# Designing an antibody Fv against a clownfish dehydrogenase-like protein

The target is (3R)-3-hydroxyacyl-CoA dehydrogenase-like isoform X1 from Amphiprion ocellaris.

Target sequence, possibly a single domain (residues unprefixed): MAAATRLISRLTLVTGGGSGIGRAVCQRFASEGASVVVADVSEESANETLGSLSGDLRGQVHMAAVVDVSSKESIKKLVTSIQV

Starting Fv (heavy chain H:, light chain L:, each numbered sequentially): VH: DVQLQESGPSLVKPSQTLSLTCSVTGDFFLVQYWSWIRKFPGNRLEYMGYVSFDGITKYNPSLKSRISITRDTSKNQYYLDLNSVTTEDTATYYCANYNFQYWGQGTLVTVSA VL: DIVLTQSPATLSVTPGNSVSLSCRASQSVKNLLHWYQQKSHESPRLLIKYSSKRESGIPSRFSGSGSGTDFTLSINSVETEDFGMYFCQQRRKSPYTFGGGTKLEIK

Here is the predicted structure of the unmutated complex.
Amino acid sequence: MAAATRLISRLTLVTGGGSGIGRAVCQRFASEGASVVVADVSEESANETLGSLSGDLRGQVHMAAVVDVSSKESIKKLVTSIQV
Amino acid sequence: DVQLQESGPSLVKPSQTLSLTCSVTGDFFLVQYWSWIRKFPGNRLEYMGYVSFDGITKYNPSLKSRISITRDTSKNQYYLDLNSVTTEDTATYYCANYNFQYWGQGTLVTVSA
Amino acid sequence: DIVLTQSPATLSVTPGNSVSLSCRASQSVKNLLHWYQQKSHESPRLLIKYSSKRESGIPSRFSGSGSGTDFTLSINSVETEDFGMYFCQQRRKSPYTFGGGTKLEIK
């Protein structure tokens, strides 16, 4: 049963992570050990996703990033600013 | 680990601008937003606002026209300016990261004539 | 703004006894409520995040519960190092407001 540990020590970025399919992706990645950056235009929606993520398994750190997901420039700045 | 340190004057006269610096050192892995919070005499905490990695700011509406939070990412410094202060702005000012896991030690600013 | 009302304002307790601190929100904050401890001359320390998740390094005698509008911080068998101020904060909607605090003091 290795699926729950596939992403230990990984940093993942999920655009549209505040709702719908994106939220489900965030939840799955967190359950598999990843730290998740929940990127969404809606701060409130991103915060809701953060509250739904599994606990701090193996030192995971989750955060929201409020960003215009329709803007290539905003997404590029977010990706560049994330240190891994 | 991340370490935050507030600095600036401890005494400001009414009507002037209160200006503080938050200096950040250490491992910044996921710490991309910087917030300012203040604690009044009587132990009331007020969230003031943040600046994002992207330079986007969001302020408490109660402070909207008086507050400015800016950054110098090359120095890892984040700045609070609060205009037109009165004695009611006397408080201990803190900076903190996005999830409020890391806080500076705080700096008391007294506004008095 | 979402208003958080903490009660009681002051709670006196003999070390070894257990206490519960209340935080009530003016509208639902779901589970997006955090608890902080602040001792004299120190910065706030995050204790509980998302209503019930204990922050790393926080003793197991601290626990949180609740959702929606009613939240409780419980301290089982209070120790002398636990005296100080306790604040709740909502993280659902900016501005991320704090409660007025509960002072925990020795009886």

All structures and binding outcomes here are computer predictions, not measurements.

## The acidic helix and the neighbouring strands

Should I prioritize L:R92K when choosing which binders to make?

Result: No particular reason; predicted binding is about the same. In CDR-L3, arginine forms salt bridges with E44 and E48 on a target helix. Lysine keeps only the first but adds a backbone hydrogen bond to N47, apparently an even trade. The starting design remains the parent, the best design so far.

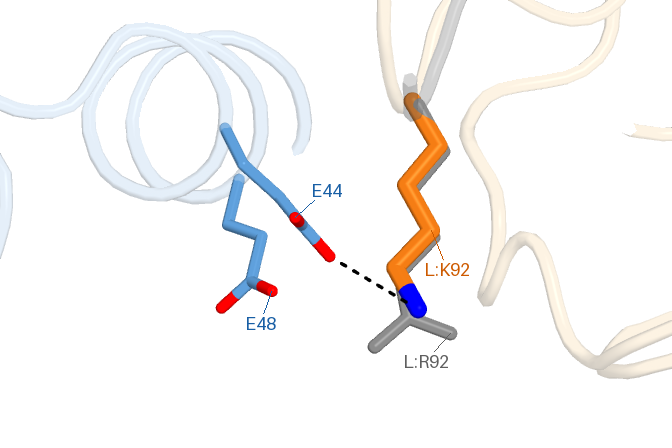
L:R92K near E44 and E48, with the old side chain gray, the new one orange and target residues blue. In every panel, a dashed line is a polar contact in that particular model; the discussion ignores those that don't recur across predictions.

Is H:K58R predicted to leave binding intact?

Result: Yes, essentially untouched. The CDR-H2 lysine pairs with E43, while arginine only grazes E43 and V66. That salt bridge seems dispensable, and the parent stays.

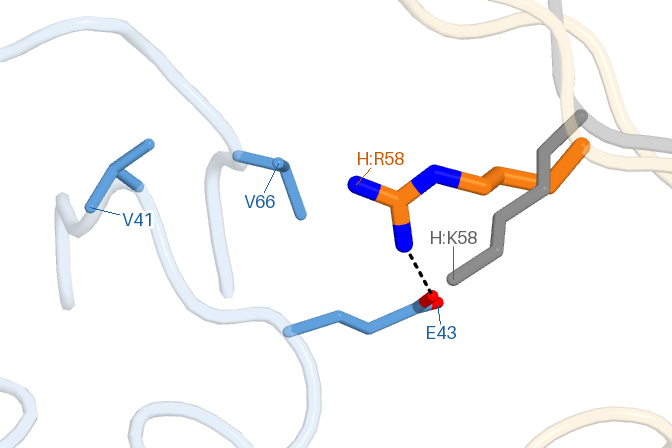
H:K58R near V41, E43 and V66.

Relative to the parent, is H:V31I with H:K58R a tighter or looser binder in the model?

Result: Neither; predicted affinity roughly matches. Valine in CDR-H1 has no steady contact, whereas isoleucine reaches M63, A65, L78, S81 and I82, with a backbone hydrogen bond to S81. H:R58 pairs with E43 this time. The added contacts bring no clear gain, and neither change is kept.

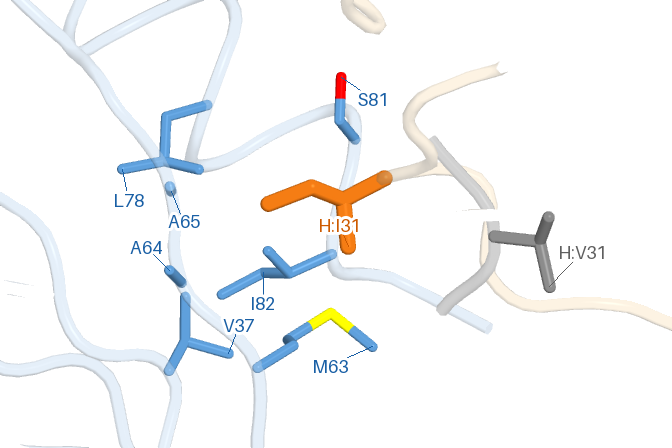
H:V31I near M63, A65, L78, S81 and I82, with the old binder laid onto the new pose.

## The light-chain contacts and CDR-H2

How do H:F29I, H:Y50H, L:Y50L and L:K53T together affect predicted binding?

Result: Unfavourably; modelled binding suffers. H:I29 loses phenylalanine's packing on L11 and V84, and H:H50 loses tyrosine's hydrogen bond to E43. L:L50 slides from target L50 and G51 to G51 and S52, while L:T53 gives up the bond to the L53 backbone. The pose also shifts, so no single change can be blamed. All are dropped.

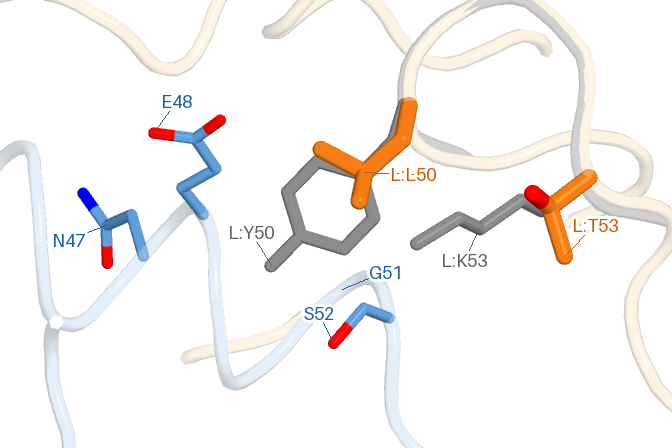
L:Y50L and L:K53T near N47, E48, G51 and S52, with the old binder laid onto the new pose.

Should I prioritize the combination of H:F53E, L:K30Y, L:L32N and L:Y50Q?

Result: No, deprioritize it; predicted binding falls sharply. The variant has no reliable pose. In the parent, H:F53 rests on K77, L78 and S81, L:K30 pairs with E48, and L:L32 and L:Y50 cover the helix from N47 to G51. Making three packing residues polar while removing a salt bridge probably costs too much at once.

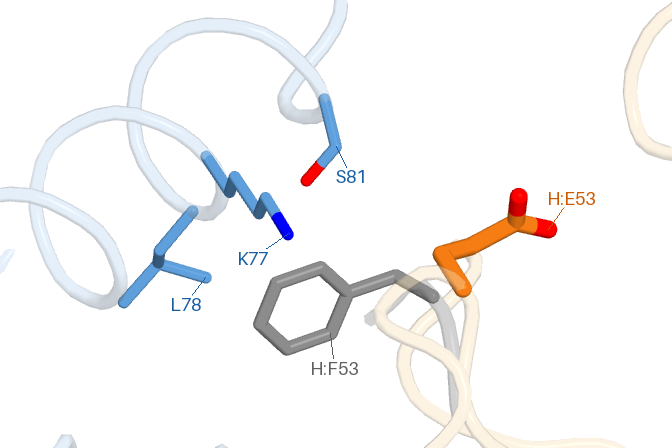
H:F53E near K77, L78 and S81, with the variant laid onto the parent's pose.

Is L:L32G expected to leave binding intact?

Result: No, it impairs predicted binding. This CDR-L1 leucine lies against N47 and E48. Glycine makes no steady contact, and neighbouring L:N31 stops packing on G51. Even this polar helix seems to need a side chain to cover it, so leucine stays.

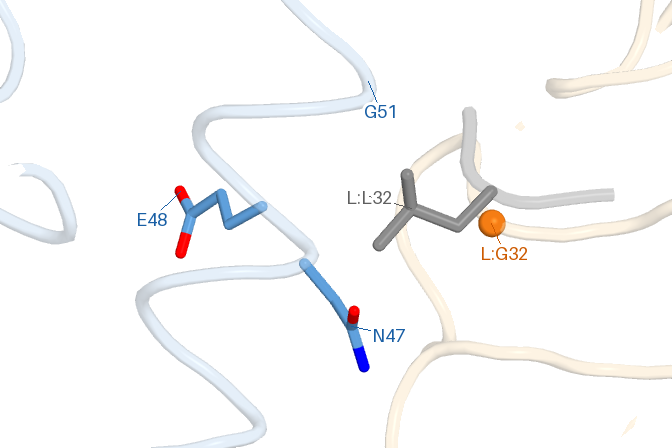
L:L32G near N47, E48 and G51.

Is the variant with H:Y33G and H:D54S predicted to bind more tightly or more loosely than the parent?

Result: Neither; modelled affinity is similar. Removing tyrosine loses packing on A65 and a hydrogen bond to the V66 backbone, and removing aspartate loses a salt bridge with K77. H:S54 and H:S52 now bond to that backbone instead, which may compensate, although H:Y50 and H:K58 lose their bonds to E43. The parent stays.

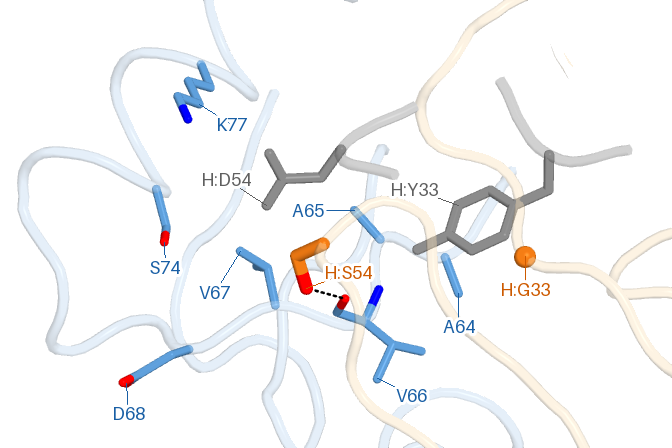
H:D54S and H:Y33G near A65, V66, V67 and K77.

What is the predicted effect of H:L30P with H:Q32E?

Result: Neutral; computed binding is about the same. Neither original CDR-H1 residue touches the target steadily. Proline now meets I82 and glutamate lies against M63, but these contacts appear to add little, and the pair is not kept.

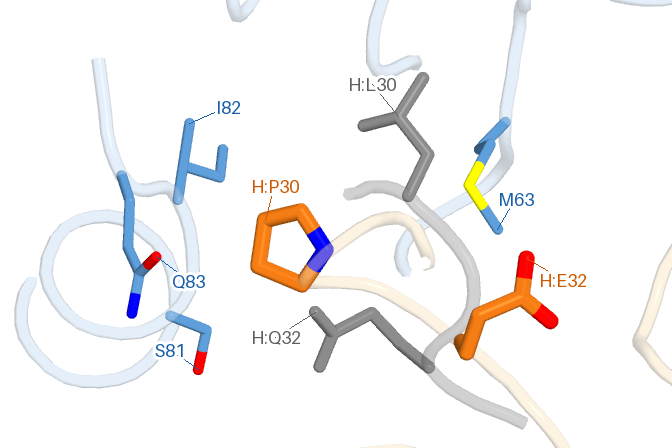
H:L30P and H:Q32E near M63, S81, I82 and Q83, with the old binder laid onto the new pose.

Should I prioritize H:F53Y?

Result: No particular reason; predicted binding hardly moves. Tyrosine preserves the ring's packing on K77, L78 and S81, and adds contact with A65 and a hydrogen bond to the V66 backbone. Either aromatic residue seems to suit the site, and phenylalanine stays.

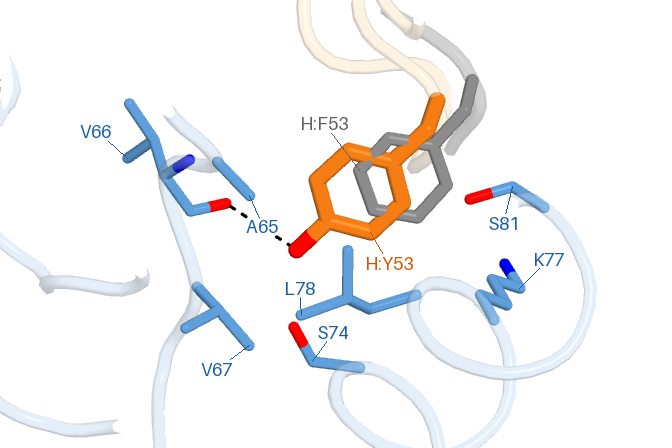
H:F53Y near A65, V66, K77, L78 and S81.

Are H:K58T, L:L32R, L:R91P and L:R92T together predicted to leave binding intact?

Result: No, they severely impair predicted binding, and no dependable pose emerges. The changes remove the residues that pair with E43, E44 and E48, replace the leucine covering N47, and put proline where the L:R91 backbone bonds to N47. Disrupting so much along one helix is a plausible cause. None is kept.

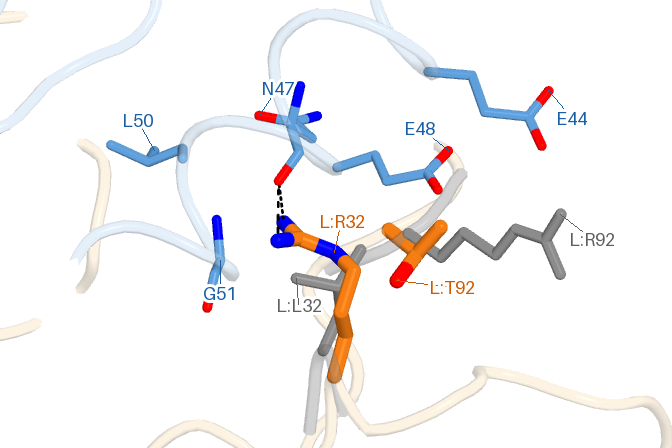
L:L32R and L:R92T near E44, N47, E48, L50 and G51.

## CDR-H1 and the surrounding contacts

Compared with the parent, is H:L30G with H:Y50F modelled as tighter or looser?

Result: Neither; predicted affinity stays close. Glycine only brushes M63, S81 and I82, where leucine had no steady contact. Phenylalanine still packs on E43 but lacks the hydroxyl that bonded to it, suggesting that this bond is not essential. The parent stays.

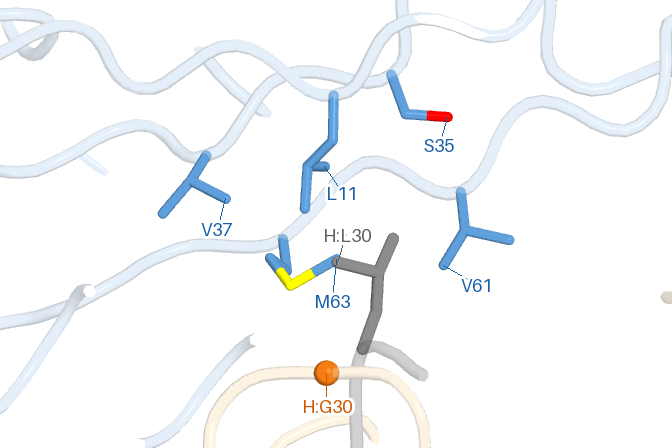
H:L30G near L11, V37, V61 and M63.

How does predicted binding respond to H:L30P, H:Q32P, H:W34V and L:R92K together?

Result: Favourably; modelled binding improves, and this becomes the parent. H:P30 settles on the hydrophobic strand residues L11, V37 and M63 and forms a backbone hydrogen bond with Q83. H:P32 grazes S81 and Q83, H:V34, like the tryptophan, makes no steady contact, and L:K92 behaves as before. In CDR-H3, H:Y98 gains a bond to the A64 backbone. Since H:L30P and L:R92K each appeared in earlier neutral variants, the gain may come from reshaping CDR-H1 as a whole.

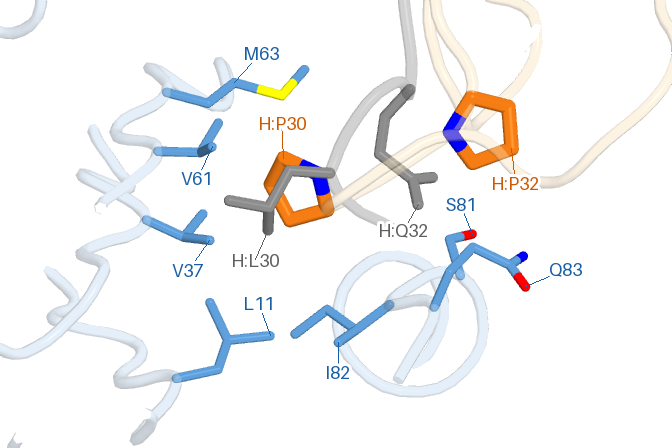
H:L30P and H:Q32P near L11, V37, M63, S81 and Q83.

Should I prioritize H:Y33L with H:Y98A?

Result: No, deprioritize it; predicted binding falls. Both tyrosines pack on M63 in the parent, and H:Y98 also contacts L50 and bonds to A64. Leucine moves to V66, and alanine scarcely reaches the target. The pose shifts, and H:P30 loses L11, V37 and Q83. One or both rings may help position the loop, and both stay.

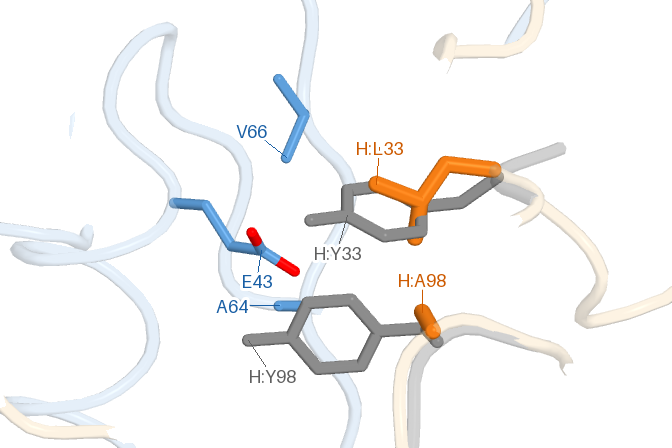
H:Y98A and H:Y33L near E43, A64 and V66, with the old binder laid onto the new pose.

Does the model expect H:F28L with H:V31I to leave binding intact?

Result: Yes, and predicted binding improves, making this the parent. H:L28 only skims Q83, as phenylalanine did. H:I31 keeps M63 and I82 and trades S81 for the more hydrophobic L78, while H:D27 and H:F29 gain contact with Q83. The gain comes despite L:E55 nearing the like-charged D56. Isoleucine brought no clear benefit earlier, so it may need the reshaped loop, or H:F28L may be responsible.

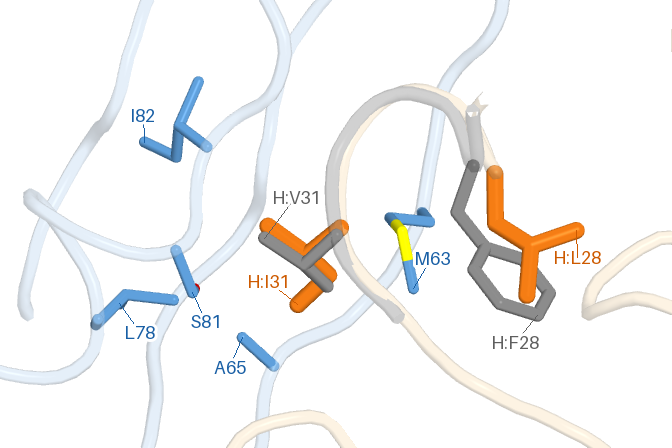
H:V31I and H:F28L near M63, A65, L78, S81 and I82.

Is the variant with H:L28F, H:P32Q, L:K53R and L:K93R predicted to be tighter or looser than the parent?

Result: Looser in the model, so it is dropped. The arginines add bonds, L:R53 to the G51 backbone and L:R93 to E44. However, the two restored heavy-chain residues make no steady contact, where H:P32 had rested on S81. H:D27 and H:F29 also leave Q83, and H:P30 leaves V37. A less well seated CDR-H1 is the likely explanation, though the changes are not tested separately.

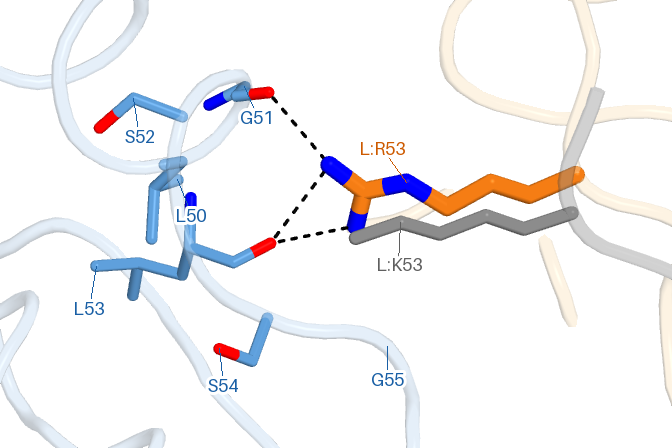
L:K53R near G51, S52 and L53.

What do H:F29Y, L:K30S, L:R91G and L:K93R together do to predicted binding?

Result: The effect is neutral; modelled binding is little altered. H:Y29 keeps L11 and V61 but loses Q83. L:S30 replaces the E48 salt bridge with a hydrogen bond, while L:R93 gains a salt bridge with E44, perhaps offsetting it. L:G91 still bonds to N47, since that contact uses the backbone. The parent stays.

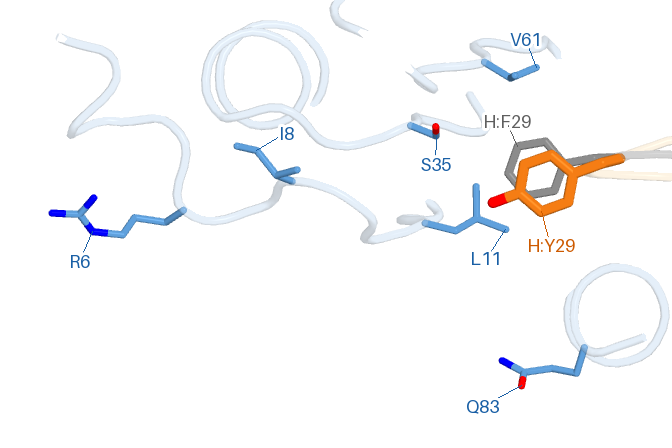
H:F29Y near L11, V61 and Q83.

Should I prioritize H:F29D?

Result: Yes, prioritize it; predicted binding rises, and it becomes the parent. Phenylalanine packs on L11, V61 and Q83, whereas aspartate lies against M63 and bonds to Q83 through its backbone. H:P32 also gains Q83 and L:S94 bonds to E43, though some packing on E43 and E44 is lost. Aspartate forms no salt bridge, so the benefit may come from a smaller residue letting the loop settle.

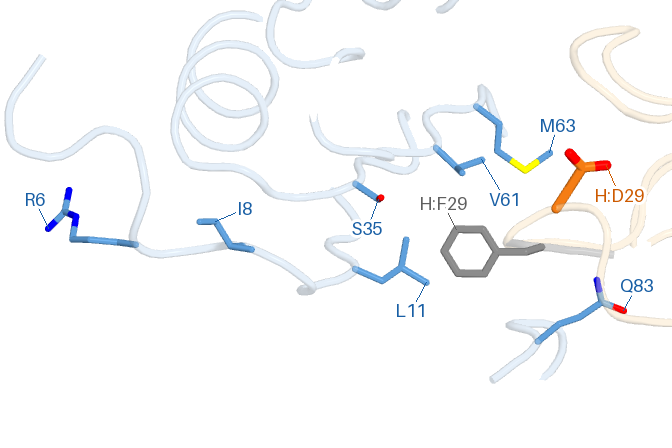
H:F29D near L11, V61, M63 and Q83.

Is H:I31T with H:Y98L predicted to leave binding intact?

Result: No, predicted binding is much weaker, and the pair is dropped. The smaller, more polar threonine keeps M63 but loses V37 and L78. Leucine merely rests on A64, giving up tyrosine's hydrogen bond there and its packing on L50 and M63. H:D27 and H:D29 lose their Q83 contacts too. Both changes thin the hydrophobic packing around M63, and either could account for the loss.

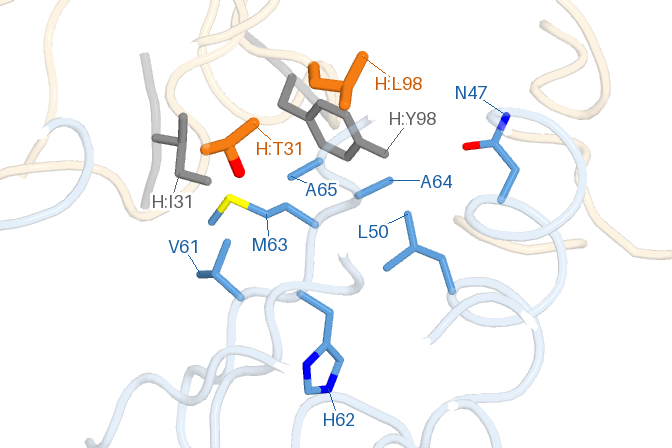
H:I31T and H:Y98L near L50, M63, A64 and A65.

## The whole interface

The best design carries H:F28L, H:F29D, H:L30P, H:V31I, H:Q32P, H:W34V and L:R92K. It is predicted to bind far better than the start, with a confidently modelled interface.

Final Fv: VH: DVQLQESGPSLVKPSQTLSLTCSVTGDLDPIPYVSWIRKFPGNRLEYMGYVSFDGITKYNPSLKSRISITRDTSKNQYYLDLNSVTTEDTATYYCANYNFQYWGQGTLVTVSA VL: DIVLTQSPATLSVTPGNSVSLSCRASQSVKNLLHWYQQKSHESPRLLIKYSSKRESGIPSRFSGSGSGTDFTLSINSVETEDFGMYFCQQRKKSPYTFGGGTKLEIK

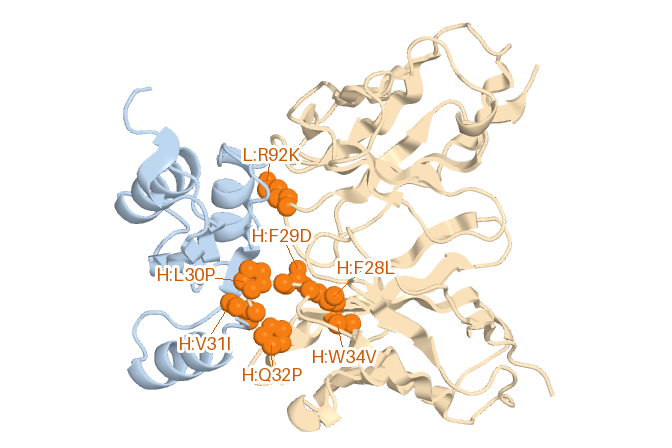
The final complex, with the target pale blue, the binder pale orange and side chains that differ from the start as orange spheres.

The predictions favor a compact CDR-H1 on the hydrophobic patch of L11, V37, M63 and L78. H:P30 and H:I31 supply nonpolar packing, H:P32 rests on S81 and Q83, and the backbones of H:D29 and H:P30 bond to Q83. At H:29, aspartate is preferred to phenylalanine in this loop. They also favor keeping H:Y98, which spans L50 and M63 and bonds to A64, although its replacements are only tried alongside other changes. Either aromatic residue tested alone at H:53 suits K77, L78 and S81.

Along the acidic helix, the model favors leucine at L:32 over N47 and E48, with basic or hydrogen-bonding residues facing E43, E44 and E48. Individual salt bridges appear negotiable, and extra contacts do not guarantee a gain. Avoid glycine at L:32, stripping several helix contacts at once, shrinking H:I31 and H:Y98 together, and reverting H:L28 and H:P32 as a pair.